# Designing a minibinder against HigA

A tryptophan is the most distinctive residue of this site on HigA, a bacterial antitoxin. It belongs to a largely helical surface that mixes leucines and isoleucines with acidic side chains and arginines.

Target sequence: MARPAIHPGEILADELNELGISASELARSLHIPTNRITQILKGQRGITADTALRLGRWFGTGAELWLNLQKTYELRLAQELAGEEIKKTIQPRSSINNQPLVQV

Starting binder, 81 residues: QDFIERFAGDNFRAIARQAVQFLQEESDEEDTEEKIRKIKEVVRELLRKFRNGDGDDDPDEYMFEYAEDYVILKVLRLFRQ

This is the structural model for those sequences.
Amino acid sequence: MARPAIHPGEILADELNELGISASELARSLHIPTNRITQILKGQRGITADTALRLGRWFGTGAELWLNLQKTYELRLAQELAGEEIKKTIQPRSSINNQPLVQV
Amino acid sequence: QDFIERFAGDNFRAIARQAVQFLQEESDEEDTEEKIRKIKEVVRELLRKFRNGDGDDDPDEYMFEYAEDYVILKVLRLFRQ
């Protein structure tokens, strides 16, 4: 079984490999420091809205694609870390309406 | 080396090629946002068929959650050249 949470940097790395460009070449095109790109590729840095806008314009995808990849990673990671506790301790709204609000 | 290149890359790259083929035959959209929307719809449908082709209860839902964006990125690259 592969890794349960896939960092968006893995997907960016695959695209750069297919295009044949380096992290430094991409960073120059995006007008950001190279270490921001390399840290994303290593899974050590997330994709922020600023980075997503730059990637979205350069790749022609729009920022939403890159932010969605980041969102999916963060949600999956949070589910792995706290999913059972959240399920046990927080009830959906429909269950809450069982309780009377009066009786002050 | 990389899980994405060894497994997902080959399968999803084939799906991306199928999506490009389908879109070239069906629509001549000029609006970039509308083109992206159409690509997402086609990719989502192809991924659903791929997932259901051998098993209805695929235990790794996570792989298919990210696959849509991954394949869309590949399709957009092929259209932009």
């Amino acid at each position: 079984m592969a890794r349960p949470a896939i960092h968006p940097g893995e997907i960016l790395a695959d695209e750069l490999n297919e295009l044949g460009i380096s992290a430094s070449e991409l960073a120059r095109s995006l007008h950001i420091p190279t270490n921001r790109i390399t840290q994303i590729l290593k899974g050590q840095r997330g994709i922020t809205a600023d980075t997503a806008l730059r990637l979205g314009r350069w790749f022609g995808t729009g920022a939403e694609l890159w932010l969605n990849l980041q969102k999916t990673y963060e949600l999956r990671l949070a589910q792995e870390l706290a999913g059972e506790e959240i399920k046990k301790t927080i009830q959906p709204r429909s269950s809450i309406n069982n309780q009377p609000l009066v009786q002050v | 080396q990389d899980f994405i290149e060894r497994f997902a890359g080959d399968n999803f790259r084939a799906i991306a090629r199928q999506a490009v083929q389908f879109l070239q035959e069906e629509s001549d959209e000029e609006d970039t946002e509308e083109k992206i929307r159409k690509i997402k719809e086609v990719v989502r449908e192809l991924l659903r068929k791929f997932r259901n082709g051998d098993g209805d209860d695929d235990p790794d839902e996570y792989m298919f959650e990210y696959a849509e964006d991954y394949v869309i990125l590949k399709v957009l690259r092929l259209f932009r050249q």

All structures and outcomes here are computational predictions, and none comes from an assay. Each variant is made from, and compared with, the parent, meaning the best design so far.

## 1. F3→Y

Once F3→Y is introduced, the predicted interaction is essentially unaltered. The edit adds a hydroxyl in binder helix 1, but neither version docks reliably, so there are no contacts to compare. F3 stays.

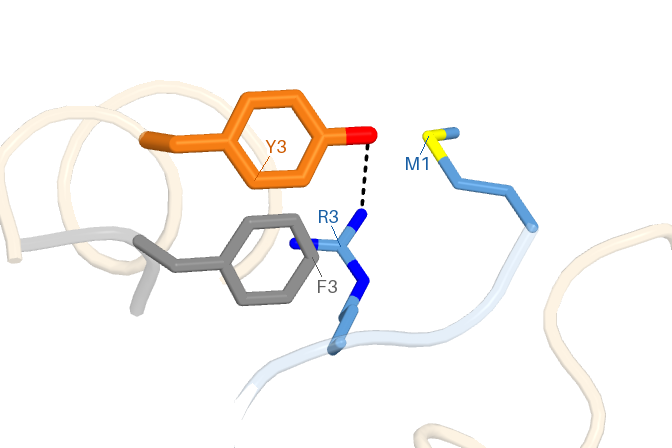
F3→Y near target M1 and R3, old binder overlaid on the new pose, with the old side chain gray, the new one orange and target residues blue. Each close-up shows one of several predicted models, with close polar atoms joined by dashes; the text counts only contacts that most of the models share.

## 2. M63→I

With M63→I in place, the binder is predicted to outbind the parent, and the edit is kept. A credible pose emerges, although I63, in helix 4, makes no consistent target contact. The stiffer, branched side chain may help indirectly.

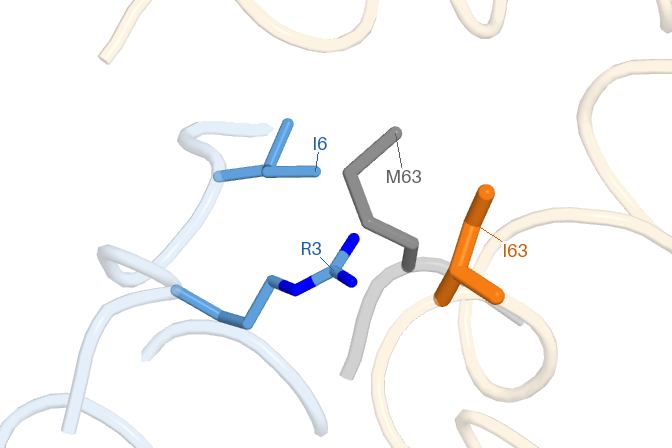
M63→I near target R3 and I6.

## 3. D69→K

The predicted effect of D69→K on binding is strongly unfavorable. In the parent, this helix 4 aspartate rests against target L65 and L69; with lysine, the model cannot place the binder reliably. Reversing the charge beside an acid-rich target site evidently does not suffice, and may be the problem. D69 stays.

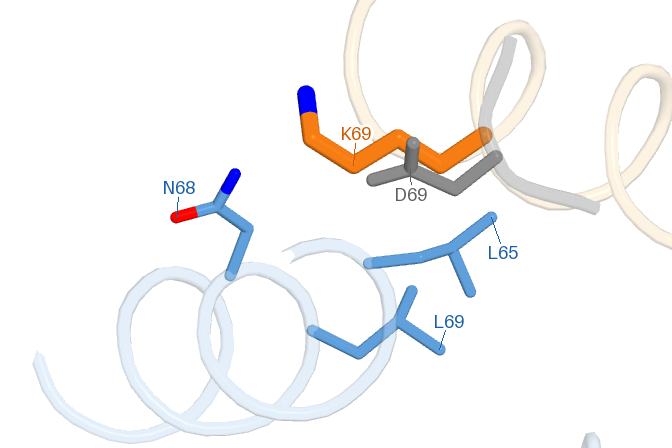
D69→K with target L65, N68 and L69.

## 4. L73→T

Once L73→T is introduced, the modelled interaction weakens sharply. The leucine reaches from helix 4 to target E15, F59 and W66, and without it docking becomes uncertain. Threonine is probably too short and polar to cover this aromatic patch. L73 stays.

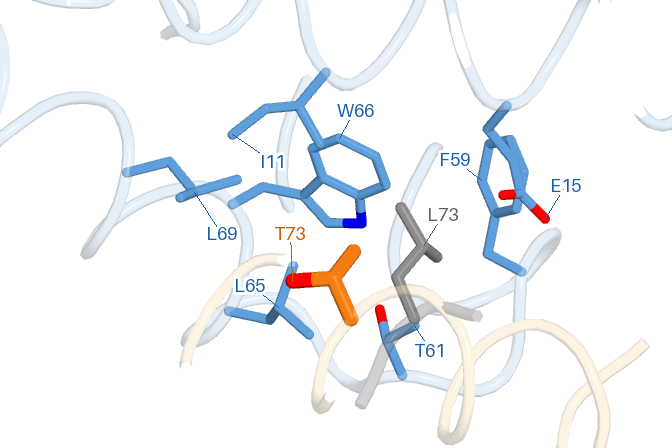
L73→T overlaid on the parent's pose, with target residues including E15, F59 and W66.

## 5. Y66→V

With Y66→V in place, the binder is expected to outbind the parent, and replaces it. The helix 4 tyrosine lies against target I6 and T72 and hydrogen-bonds to the I6 backbone; valine keeps only the I6 packing.

Its neighbors also rearrange. Binder Y62 moves from target R3 and P4 to A5. Binder D60 switches its salt bridge from target R3 to R76 and gains a hydrogen bond to the R3 backbone. The smaller side chain plausibly lets this region seat better.

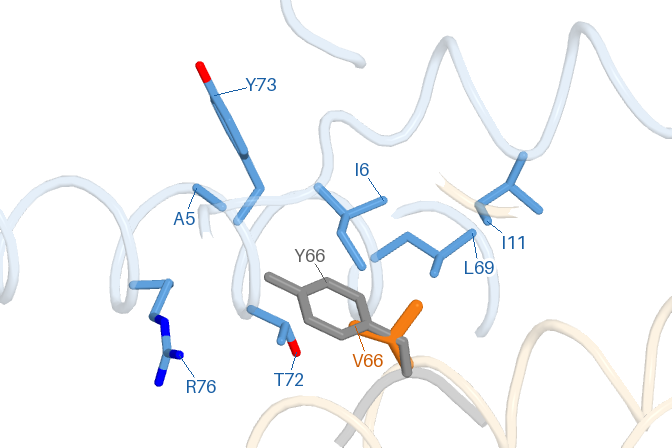
Y66→V among target residues including A5, I6, T72 and R76.

## 6. R77→N

The computed effect of R77→N is about null. The helix 4 arginine lies along target E15, E18 and L19, forming salt bridges with the glutamates, whereas asparagine just hydrogen-bonds to E15. Those bridges look dispensable, perhaps because water competes for the charges. R77 stays.

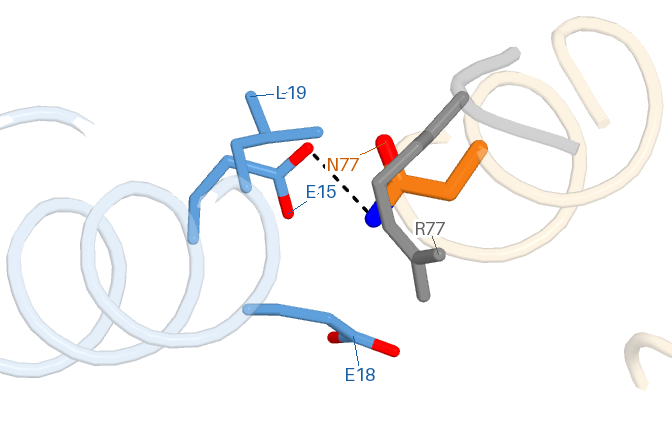
R77→N with target E15, E18 and L19.

## 7. F3→K, D60→E and Y62→L

Once F3→K, D60→E and Y62→L are introduced, the predicted interaction weakens drastically, leaving no dependable pose. In the parent, F3 contacts target I6, E10 and I11, while loop residue D60 engages target R3 and R76. Y62, in helix 4, lies against target A5, I6, T72 and R76 and hydrogen-bonds to the I6 backbone. Any of the edits could be responsible, and all are dropped.

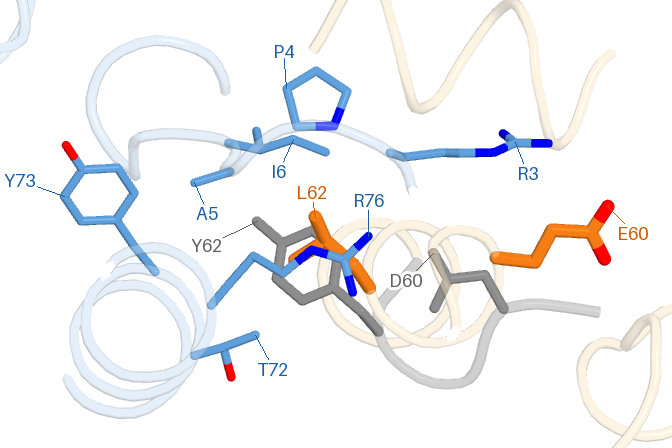
Y62→L and D60→E overlaid on the parent's pose, with target residues including R3, I6 and R76.

## 8. F7→D, K40→M and Y62→M

With F7→D, K40→M and Y62→M in place, the binder is predicted to fall far below the parent and no longer docks convincingly. F7, in helix 1, originally touches target R3, while K40, in helix 3, has no regular partner. Losing the Y62 ring and hydroxyl is again a suspect, but is not isolated. The parent stands.

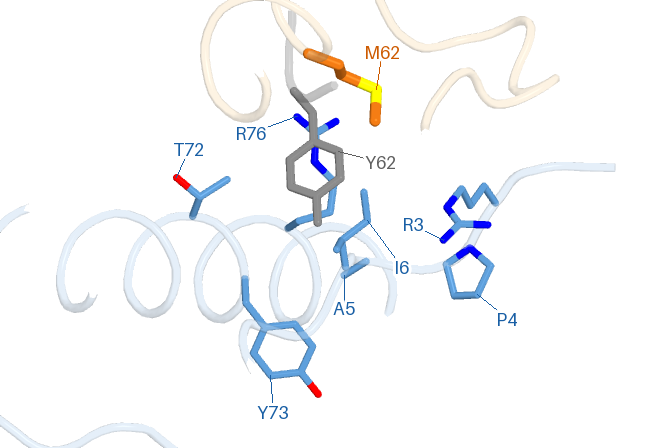
Y62→M among target residues including A5, I6, T72 and R76.

## 9. R80→Y

The predicted effect of R80→Y is negligible. Near the end of helix 4, arginine only grazes target F59 and G60, and tyrosine finds no lasting contact, so little is lost or gained. R80 stays.

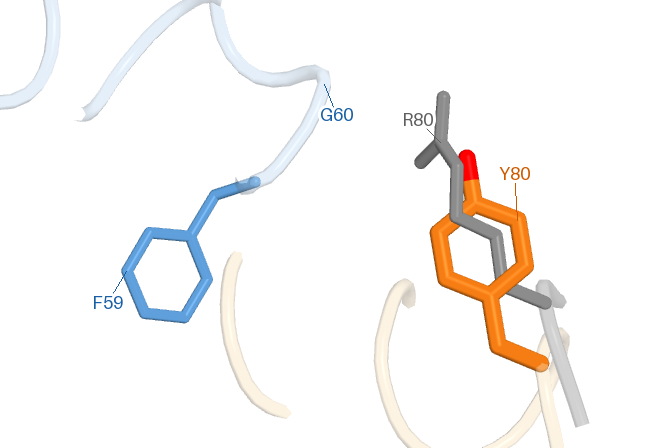
R80→Y near target F59 and G60.

## 10. Y62→W

Once Y62→W is introduced, the modelled interaction weakens, and the edit is dropped. Tryptophan touches target R3 and I6 but gives up A5, T72, R76 and the hydrogen bond to the I6 backbone. Binder D60 also loses its polar links. This lone edit suggests that tyrosine's shape and hydroxyl matter, consistent with the leucine and methionine variants.

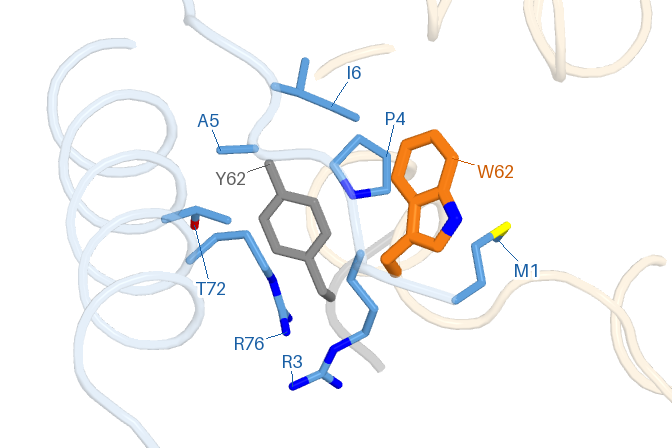
Y62→W among target residues including R3, I6, T72 and R76.

## 11. D2→N

With D2→N in place, the binder is predicted to roughly match the parent. This loop residue brushes target E10 as aspartate and target D14 as asparagine. It is probably too peripheral for its charge to matter. D2 stays.

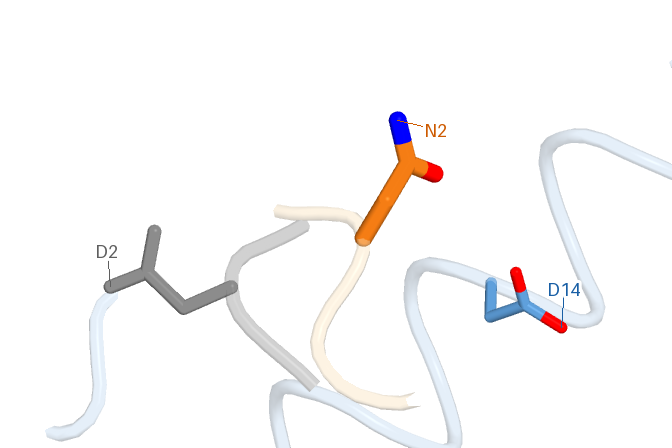
D2→N near target D14, with the old binder overlaid on the new pose.

## 12. R6→S

The computed effect of R6→S is close to null. The helix 1 arginine only skims target R3, P4, I6 and E10, and serine keeps no regular contact. Such glancing contacts seem to contribute little at this stage. R6 stays.

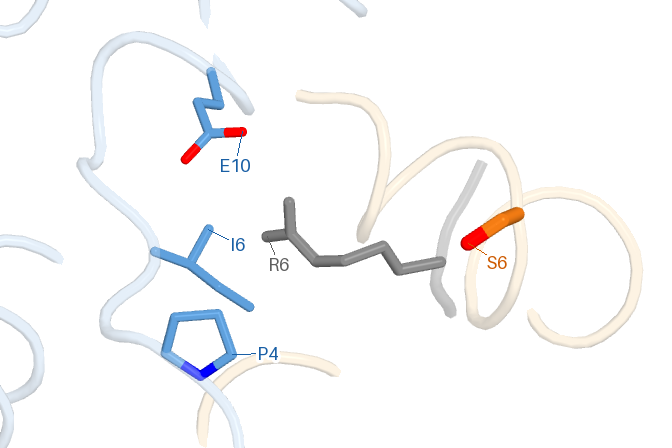
R6→S near target P4, I6 and E10.

## 13. D69→E

Once D69→E is introduced, the predicted interaction strengthens, and the edit is kept. Glutamate retains the packing against target L65 and L69, and adds packing and a hydrogen bond with target N68. The extra methylene probably brings the carboxylate within reach. Lysine is long too, so length alone seems insufficient: an acceptor tip appears to matter.

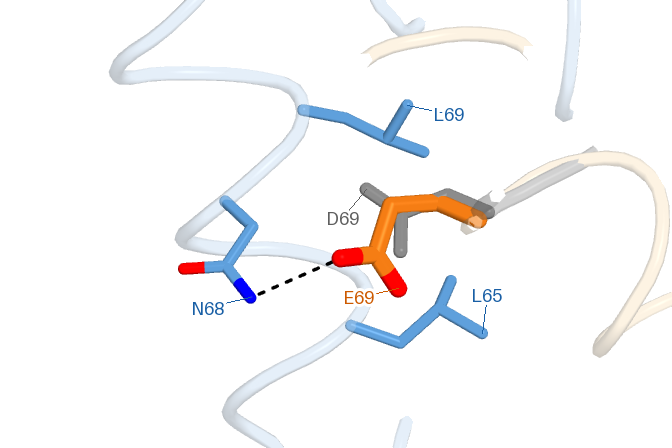
D69→E with target L65, N68 and L69.

## 14. T32→D, K40→R and E65→N

With T32→D, K40→R and E65→N in place, the binder is expected to outbind the parent, and all are carried forward. In helix 3, position 32 stays clear of the target, while position 40 shifts its light touch from target E64 to N68. Position 65, in helix 4, grazes target T72 either way.

Elsewhere, binder I36 gains packing against target T61, while binder F3 leaves target I6 and binder K74 loses its salt bridge to target E18. These contacts do not clearly explain the gain, and no edit can be credited alone.

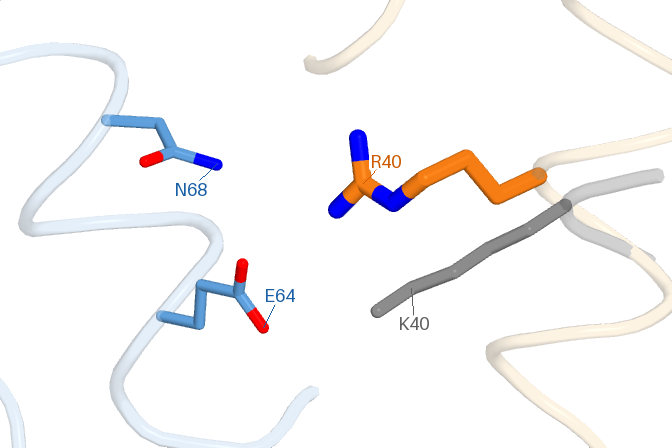
K40→R near target E64 and N68.

## 15. L76→V

The predicted effect of L76→V is roughly neutral. Both helix 4 side chains rest on target T61, and valine also meets target G60. Either aliphatic residue seems adequate here. L76 stays.

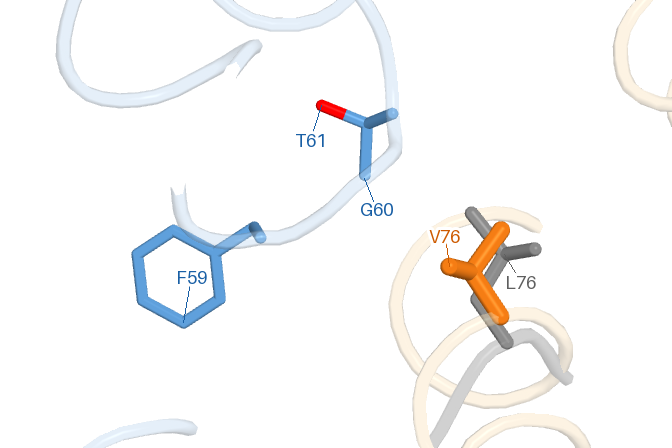
L76→V with target F59, G60 and T61.

## 16. A8→I

Once A8→I is introduced, the modelled interaction weakens. Neither residue at this loop position holds a target contact, but nearby, binder R6 loses its salt bridge to target E10 and binder F3 trades target D14 for I6. The added bulk may displace helix 1. A8 stays.

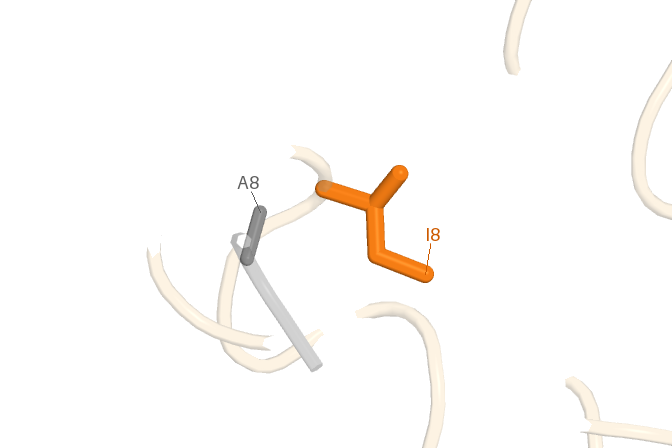
A8→I, with the old binder overlaid on the new pose and no target residue close enough to draw.

## 17. E26→A

With E26→A in place, the binder is predicted to underperform the parent. This loop position has no persistent target contact before or after, and the only shift is binder F3 gaining target I6. The contacts leave the loss unexplained. E26 stays.

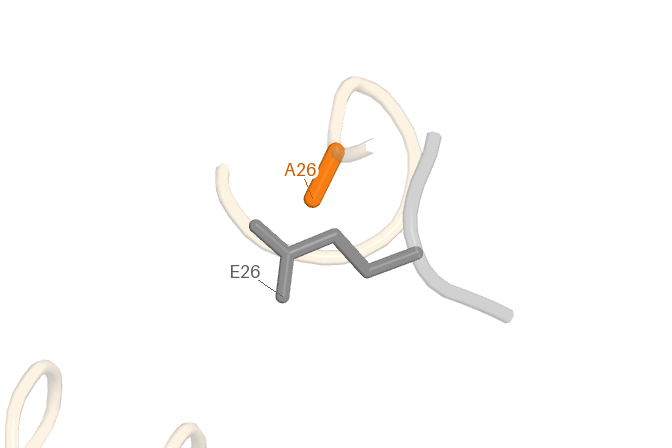
E26→A, with no target residue close enough to draw.

## 18. A8→I, I36→T and R51→Q

The computed effect of A8→I, I36→T and R51→Q together is strongly unfavorable. Loop positions 8 and 51 remain off the interface. In helix 3, position 36 exchanges packing on target T61 for a hydrogen bond to its backbone, while binder F3 leaves target E10, I11 and D14. A8→I is already costly alone, so the other edits may add to its harm, though their shares are unknown. All are dropped.

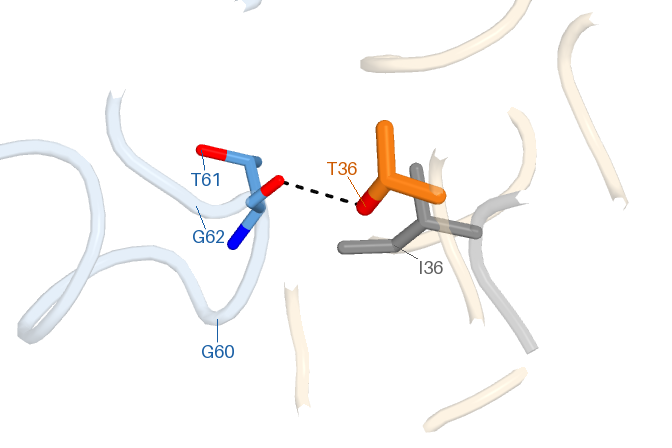
I36→T with target G60, T61 and G62.

## 19. A14→R, D28→E and I36→T

Once A14→R, D28→E and I36→T are introduced, the predicted interaction weakens, and the parent stands. Positions 14, in helix 2, and 28, in a loop, form no stable target contacts. T36 again bonds to the target T61 backbone, while binder F3 loses target I11 and D14 and binder R6 loses its bridge to target E10. Both T36 variants hint that nonpolar packing suits this position better, but neither isolates the edit.

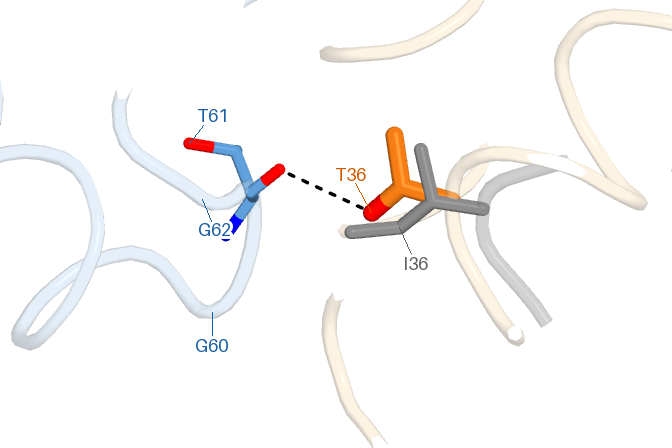
I36→T beside target G60, T61 and G62.

## What the target asks of a binder

The best design overall is variant 14, carrying T32→D, K40→R, M63→I, E65→N, Y66→V and D69→E. It has a confidently modelled interface and is predicted to bind far better than the start.

Final sequence: QDFIERFAGDNFRAIARQAVQFLQEESDEEDDEEKIRKIREVVRELLRKFRNGDGDDDPDEYIFNVAEEYVILKVLRLFRQ

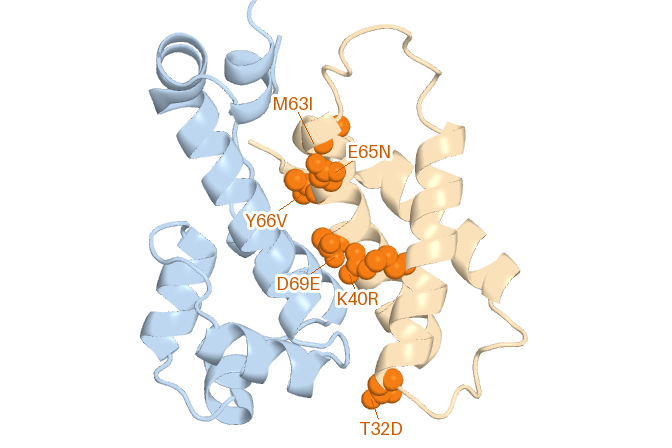
The final complex, with the target pale blue, the binder pale orange and side chains that differ from the start as orange spheres.

Binder helix 4 carries most of the interface. The predictions favor tyrosine at 62 to bond to the target I6 backbone, a compact valine at 66 against the same residue, and isoleucine at 63, which ends up against target R3. They also favor glutamate at 69 to reach target N68, and leucine at 73 over target E15 and W66.

In the final model, binder F3 and F7 cover target I11 and I6, while I36 and L76 flank target T61. Binder Y70 and I72 meet target I11 and L65, and R13, K74 and R77 pair with the target's acidic D14, E15 and E18. Of these, Y70, I72, R13 and K74 are untested, while positions 76 and 77 tolerate the smaller residues tried.

The predictions argue against lysine at 69, threonine at 73, tryptophan at 62 and tyrosine at 66, and less certainly against threonine at 36. They also favor keeping binder A8 and E26, where edits carry a cost even without direct target contact.